Sequence changes in a nanobody modelled against a DUF503 domain-containing protein

The target is a DUF503 domain-containing protein from a Bacillota bacterium.

Target sequence: MIGSAVISVRIIGAQSLKEKRGILLSIMRRTRNKFNAAVAEVGSQDLWQRSDIGVAVVSSTVKHAEQQLQQVIKFIEADPLLEVMTLEIDVF

Starting nanobody, numbered sequentially along the chain: QVQLVESGGGLVQAGGSLRLSCTASGYTFIIIAMAWYRQAPGKERELVAAIYSDGSINYADSVKGRFTISRDNTKNTVSLQMDSLKPEDTAVYYCNAGNPFGDTSYPSKFWGQGTQVTVSS

Modelled complex:
């Protein structure tokens, strides 16, 4: 079972593409270290203060995949350098 | 529920120092990040510094080299040491904490009430 999300965020305090990338790499690394999840930037790569973060989790059950995905989303939402704008969620 | 209590604000002369403190109370949760924001009269609230549970730190360019954020995980306390203070640092300083609790009925971020810092010339 695969849970996936695309999380569109505003990146607070980024004043260059270099600063944005540093912030994104940091949150993605912390997310991967906390969860068994695939994480990558999937959109808005050329924008300084925006990003679309893709997340995927795999589990033996739909319920566990949904629970893990919601925990990952909550973890990203809690980051002081990010403001979540929109969420797109899908579970197979 | 998590409540954030700031302390250590006040009036100081330019070139002086202050230490702000913020303690999370109520429940014992794993807080992934704590941050300081500030808002001066007539300005938007801005990030000052953030510290993550893994020790990673982020500073606003305007405070780098003058401010130091630190964290005491045993007391759920974040501190902001503010040295070489300038009149431009005058603002209400707000503590913020990230709560990755998995229940969607709880907020992801918690805010303190704010503490005033005034730097006189």
């Amino acid at each position: 079972m695969i849970g996936s999300a695309v999380i569109s965020v505003r990146i607070i305090g980024a004043q260059s593409l270099k600063e944005k990338r540093g912030i994104l790499l940091s949150i993605m690394r912390r997310t991967r270290n906390k969860f068994n999840a695939a994480v990558a930037e999937v959109g808005s790569q050329d924008l300084w203060q925006r990003s679309d973060i893709g997340v995927a989790v795999v589990s033996s059950t739909v319920k566990h995949a949904e629970q893990q995905l919601q925990q990952v989303i909550k973890f990203i939402e809690a980051d002081p350098l990010l403001e979540v704008m929109t969420l797109e969620i899908d579970v197979f | 529920q998590v409540q954030l209590v700031e302390s250590g604000g006040g009036l100081v002369q330019a070139g002086g120092s202050l230490r702000l403190s913020c303690t999370a109370s109520g429940y014992t949760f794993i807080i992934i990040a704590m941050a300081w924001y500030r808002q001066a009269p007539g300005k938007e609230r801005e990030l000052v510094a953030a510290i993550y549970s893994d020790g990673s730190i982020n500073y606003a360019d305007s405070v780098k080299g003058r401010f130091t954020i630190s964290r005491d995980n045993t007391k759920n306390t974040v501190s902001l040491q503010m040295d070489s203070l300038k009149p431009e640092d005058t603002a209400v300083y707000y503590c913020n904490a990230g709560n990755p609790f998995g229940d969607t009925s709880y907020p992801s971020k918690f805010w303190g009430q704010g503490t005033q810092v005034t730097v006189s010339s």

All structures and binding outcomes here are computational predictions, not measurements.

The first mutant changes binder Asn58 to Thr and Lys109 to Arg. Asn58, in CDR2, rests against target Leu81, while Lys109, in CDR3, hydrogen-bonds to the backbone of target Asp79 and Leu82. Predicted binding is reduced, and the starting design remains the incumbent, the best so far. The mutant cannot be placed reliably. Arginine keeps the charge, but its broader tip may fit the backbone site poorly; Thr58 could equally be responsible.

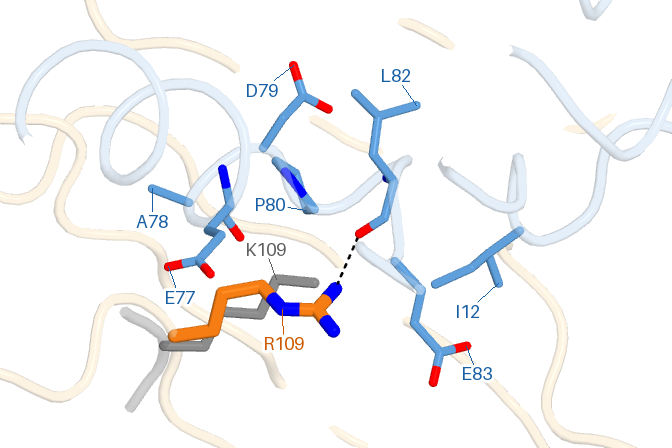
Lys109 to Arg near target Asp79 and Leu82, with the old side chain gray, the new one orange and target residues blue. Dashes in these pictures mark polar contacts in a single prediction; the discussion ignores those that don't recur across predictions.

The next mutant changes Gly98 to Asn and Ser108 to Gly in CDR3. Gly98 grazes target Ala78, and Ser108 hydrogen-bonds to target Lys74 and Glu77 while lying against Glu77 and Ala78. Predicted binding is sharply reduced, with no dependable complex. Gly108 gives up a contacting side chain and Asn98 adds one where space may be scarce, so either could do harm.

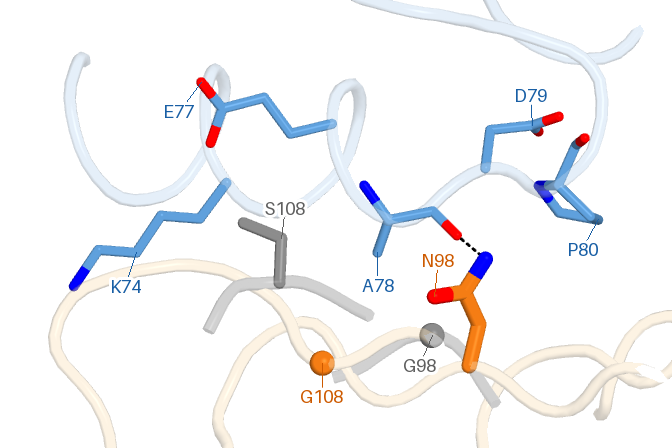
Ser108 to Gly and Gly98 to Asn beside target Lys74, Glu77 and Ala78.

Ser108 to Val is then paired with Ile32 to Glu in CDR1, where the isoleucine touches target Phe75 and Ala78. Predicted binding is improved, making this mutant the incumbent. Val108 sits against target Lys74, Glu77 and Ala78, and Glu32 keeps the Phe75 contact. Binder Phe101 also reaches Phe75 and Lys109 gains a bond to the target's Glu77 backbone, though Tyr52 loses one to target Arg30. Nonpolar packing on this helix may be worth more than serine's hydrogen bonds, but neither change is isolated.

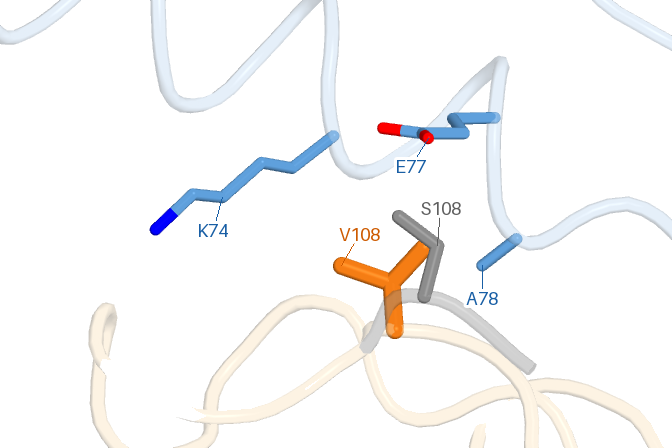
Ser108 to Val against target Lys74, Glu77 and Ala78.

Tyr52 to Phe, Pro100 to Ala and Lys109 to Pro come together. Tyr52, in CDR2, lies against target Arg30, Asp79 and Pro80 and hydrogen-bonds to Asp79. Pro100 covers target Lys74, Phe75 and Ala78, and Lys109 bonds to the target backbone. The result is greatly reduced predicted binding and no trustworthy pose. Losing a hydroxyl, a rigid ring and an amine at once probably removes too much of the interface.

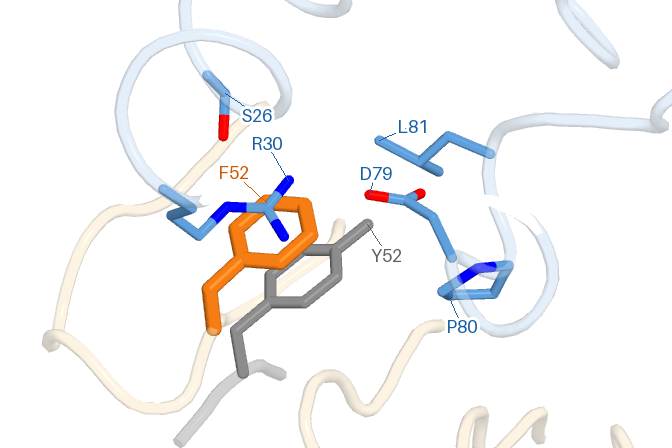
Tyr52 to Phe near target Arg30, Asp79 and Pro80.

Another mutant changes the same Tyr52 to Trp, and Asn58, the neighbor of target Leu81, to Gly. Predicted binding is reduced. Trp52 retains target Arg30 and the hydrogen bond to Asp79 but trades Pro80 for Leu81. Gly58 makes no lasting contact, and Lys109 loses its bond to target Glu77. The larger ring appears to replace tyrosine only in part, although the missing Asn58 side chain may also matter.

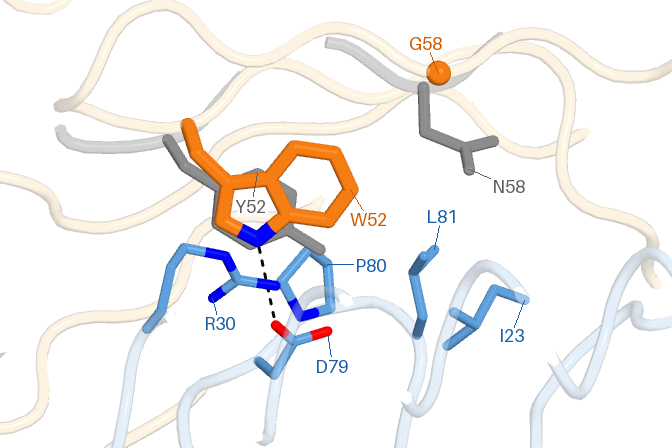
Tyr52 to Trp and Asn58 to Gly near target Arg30, Asp79, Pro80 and Leu81.

Gly98 to Met, made alone, adds a long side chain where the binder just brushes target Ala78. This reduces predicted binding severely, and no reliable pose emerges. The position probably offers little room, or needs a backbone shape that glycine adopts most easily.

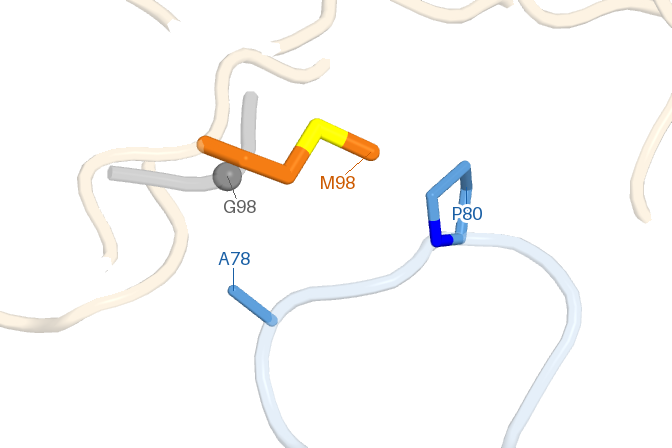
Gly98 to Met near target Ala78 and Pro80.

Ser56 to Ala and Phe101 to Ile follow. Ser56, in CDR2, skims target Ser26, Arg29 and Arg30, whereas the CDR3 ring of Phe101 lies against target Lys34, Phe35 and Phe75. Predicted binding is reduced. Ala56 has no persistent partner and Ile101 only grazes target Lys74, although binder Ala50 now meets target Leu81. The lost aromatic packing is the likelier cause, since Ser56 had little contact to lose.

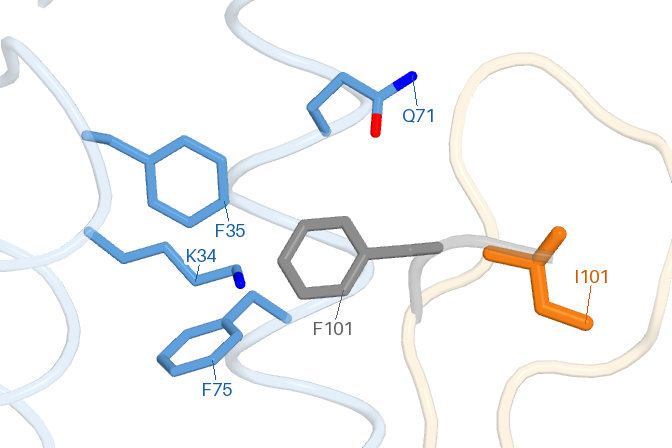
Phe101 to Ile near target Lys34, Phe35 and Phe75.

Thr104 to Ser removes a methyl group from a CDR3 residue resting on target Lys74. Predicted binding is essentially unchanged, and the incumbent stays. Ser104 touches the lysine only lightly, suggesting that threonine's contact contributes little.

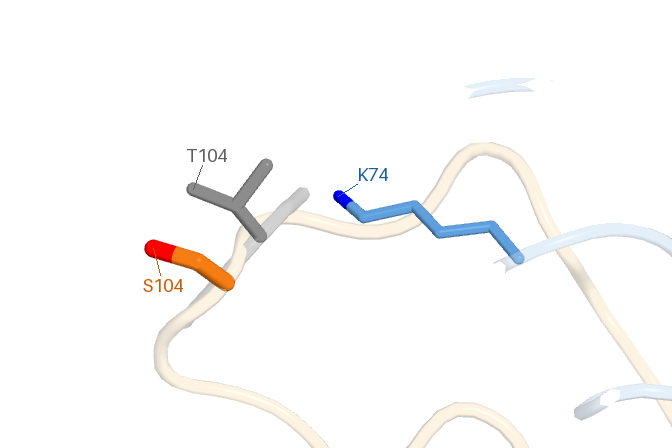
Thr104 to Ser beside target Lys74, with the old binder laid onto the new pose.

Tyr52 to Ile and Asn58 to Asp alter the CDR2 residues facing target Arg30 and the Asp79 to Leu81 loop. A large reduction in predicted binding follows, with no well-defined complex. Isoleucine lacks both the ring and the hydroxyl, and a charged aspartate plausibly suits the nonpolar target Leu81 poorly.

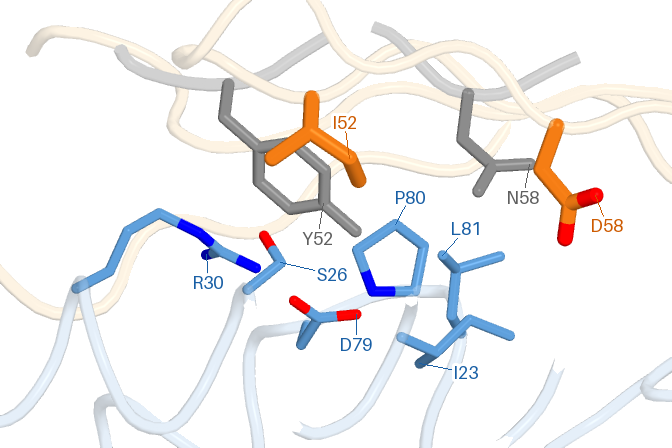
Tyr52 to Ile and Asn58 to Asp near target Arg30, Asp79, Pro80 and Leu81.

Tyr52 to Asn, Ser56 to Asn and Phe101 to Leu replace the rings on target Pro80 and Phe75, along with the serine near target Arg29. Predicted binding is strongly reduced and the placement is uncertain. Asparagine can donate hydrogen bonds but is much shorter than tyrosine, and losing two aromatic surfaces may be more than the interface tolerates.

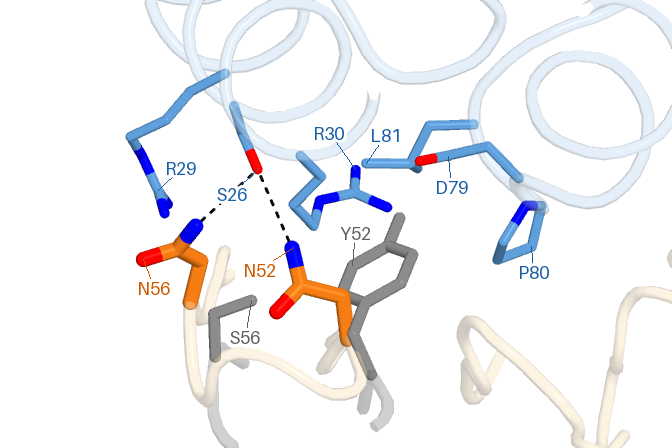
Tyr52 to Asn and Ser56 to Asn near target Arg29, Arg30, Asp79 and Pro80.

Gly98 to Met returns with Val108 to Tyr; both old residues adjoin target Ala78, and the valine also meets Lys74 and Glu77. Predicted binding is reduced, though less than with Met98 alone. The binder shifts, bringing Met98 onto target Phe75, Ala78 and Asp79, and Tyr108 onto target Lys34, Lys74 and Phe75 with a hydrogen bond to Gln71. Binder Pro100 loses Lys74 and Ala78, and Phe101 leaves Phe75. The added bulk seems to fit only by displacing existing contacts.

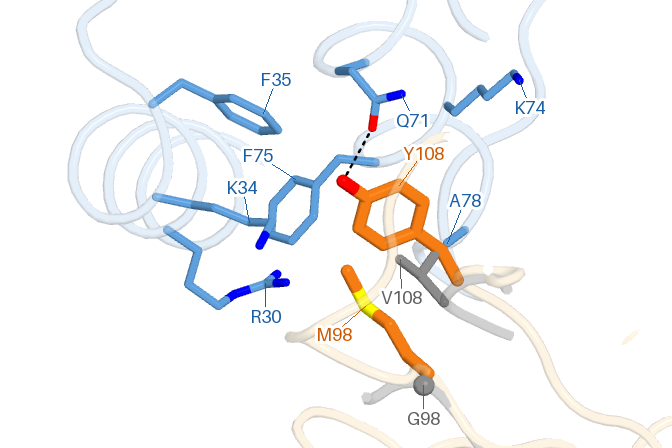
Val108 to Tyr and Gly98 to Met near target Lys74, Phe75 and Ala78, with the old binder laid onto the new pose.

Ile30 to Gly removes a CDR1 side chain that has no stable contact with the target. Predicted binding is improved, and this mutant becomes the incumbent. Gly30 makes no regular contact either, and Lys109 loses its bond to the target's Glu77 backbone. The contacts do not explain the gain; an effect on loop shape is possible.

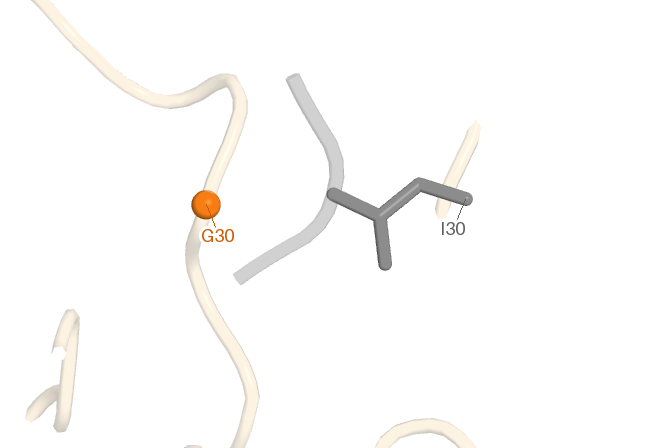
Ile30 to Gly, with the old binder laid onto the new pose and no target residue close enough to draw.

The next mutant combines Glu32 to Ile, Asn99 to Leu and Ser105 to Glu. In the incumbent, Glu32 touches target Phe75 and forms a salt bridge with Lys34, Asn99 grazes target Ala78, and Ser105 has no fixed partner. Predicted binding stays about the same, so nothing is carried forward. Ile32 contacts target Phe75 and Ala78, Leu99 remains peripheral, and Glu105 pairs with target Lys74. One salt bridge replaces another, and the gains and losses may simply cancel.

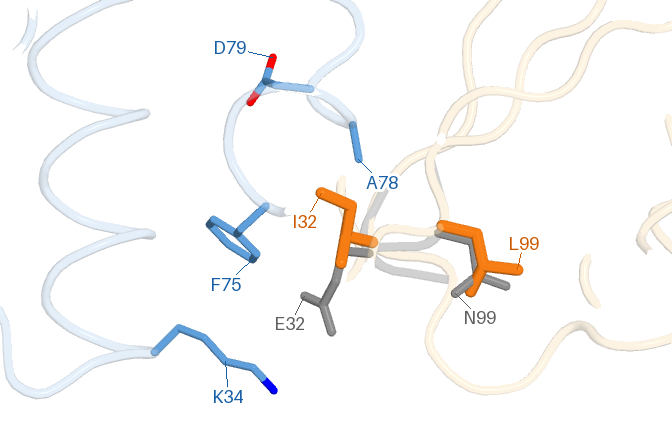
Glu32 to Ile and Asn99 to Leu near target Lys34, Phe75 and Ala78.

Asp54 to Tyr, Gly98 to Leu and Phe101 to Trp all add bulk. Asp54, in CDR2, forms a salt bridge with target Arg29 and touches Arg30; Gly98 borders target Ala78, and Phe101 meets target Lys34, Phe35 and Phe75. Predicted binding is much reduced, with no convincing pose. Crowding at position 98 would fit the earlier mutants, but the lost salt bridge or the larger Trp101 could contribute.

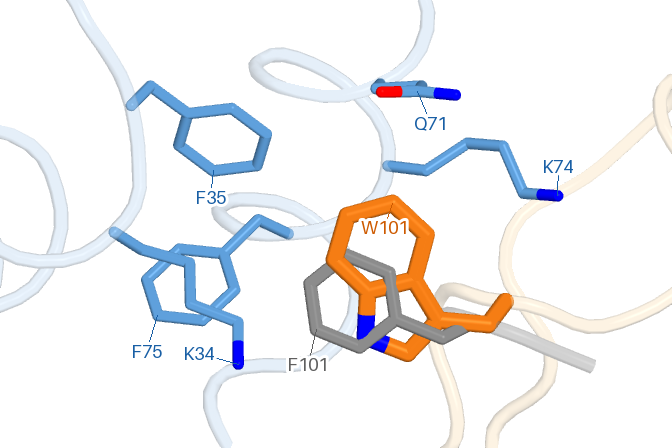
Phe101 to Trp near target Lys34, Phe35 and Phe75, with the mutant laid onto the incumbent's pose.

Asn99 to Ile, Thr104 to Ile and Lys109 to His all lie in CDR3. Asn99 and Thr104 lightly touch target Ala78 and Lys74, respectively, while Lys109 rests on Ala78 and bonds to the backbone of target Asp79 and Leu82. With predicted binding improved, this mutant replaces the incumbent. Ile99 stays marginal, Ile104 lies against target Gln70 and Lys74, and His109 keeps Ala78 but bonds to the target's Glu77 backbone instead. Binder Asp103 gains a backbone hydrogen bond with Lys74, while Phe101 leaves target Phe75. Fuller coverage of the helix plausibly helps, though no single change can be credited.

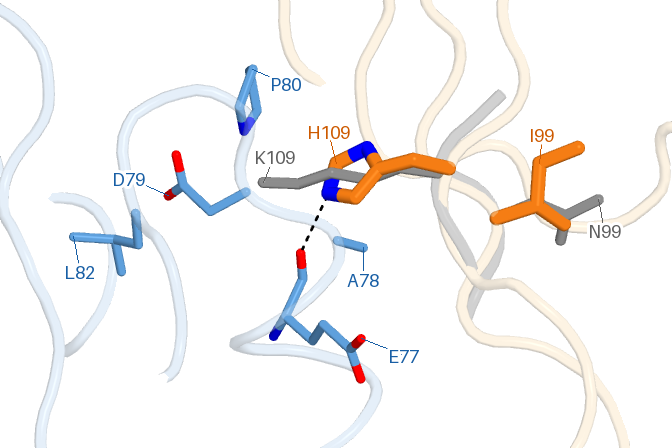
Lys109 to His and Asn99 to Ile near target Glu77, Ala78, Asp79 and Leu82.

Tyr52 to Ala and Ile104 to Arg replace the ring on target Arg30, Asp79 and Pro80 and the side chain on target Gln70 and Lys74. Predicted binding is heavily reduced. Ala52 keeps only Arg30. Arg104 retains its packing, hydrogen-bonds to Gln70 and forms a salt bridge with target Glu77, while binder Asp54 and Ser56 gain polar contacts. These additions apparently cannot offset losing tyrosine's hold on the loop, although arginine may carry its own cost.

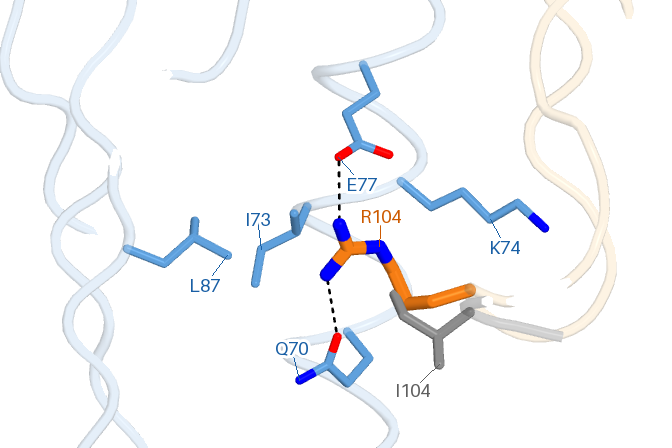
Ile104 to Arg near target Gln70, Lys74 and Glu77.

The best design overall carries Ile30 to Gly, Ile32 to Glu, Asn99 to Ile, Thr104 to Ile, Ser108 to Val and Lys109 to His. Its predicted binding is greatly improved over the start, and its interface is modelled with moderate confidence.

Final sequence: QVQLVESGGGLVQAGGSLRLSCTASGYTFGIEAMAWYRQAPGKERELVAAIYSDGSINYADSVKGRFTISRDNTKNTVSLQMDSLKPEDTAVYYCNAGIPFGDISYPVHFWGQGTQVTVSS

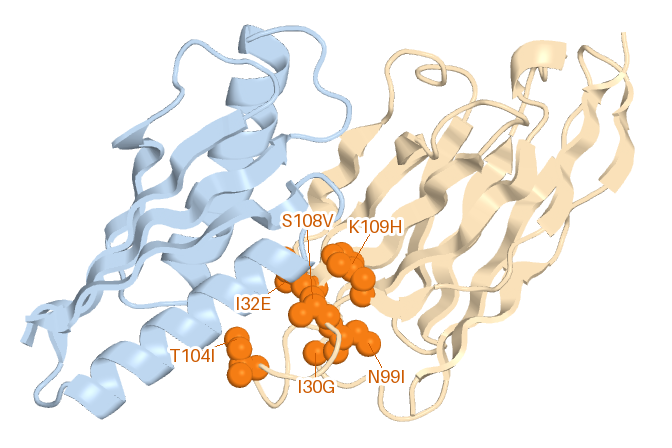
The whole final complex, with the target pale blue, the binder pale orange and side chains that differ from the start as orange spheres.

The predictions favor a binder that holds both the target's Asp79 to Leu81 loop and the helix before it. At the loop, binder Ala33, Ala35 and Ala50 surround Pro80, Tyr37 bonds to its backbone, and Leu47 and Asn58 meet Leu81. Position 52 appears to need a ring that can hydrogen-bond to target Asp79: every mutant lacking tyrosine fares worse, though each carries other changes. Along the helix, the favored binder residues are the nonpolar Pro100, Ile104 and Val108, with a backbone hydrogen-bond donor such as histidine at 109. Acidic Asp54 and Glu32 pair with target Arg29 and Arg30 in the final model, though Glu32 seems replaceable. Glycine is preferred at binder position 30, for reasons the contacts leave open. The predictions weigh against any side chain tried at 98 and, less certainly, against replacing Asn58 or Phe101 or trading established packing for extra polar contacts.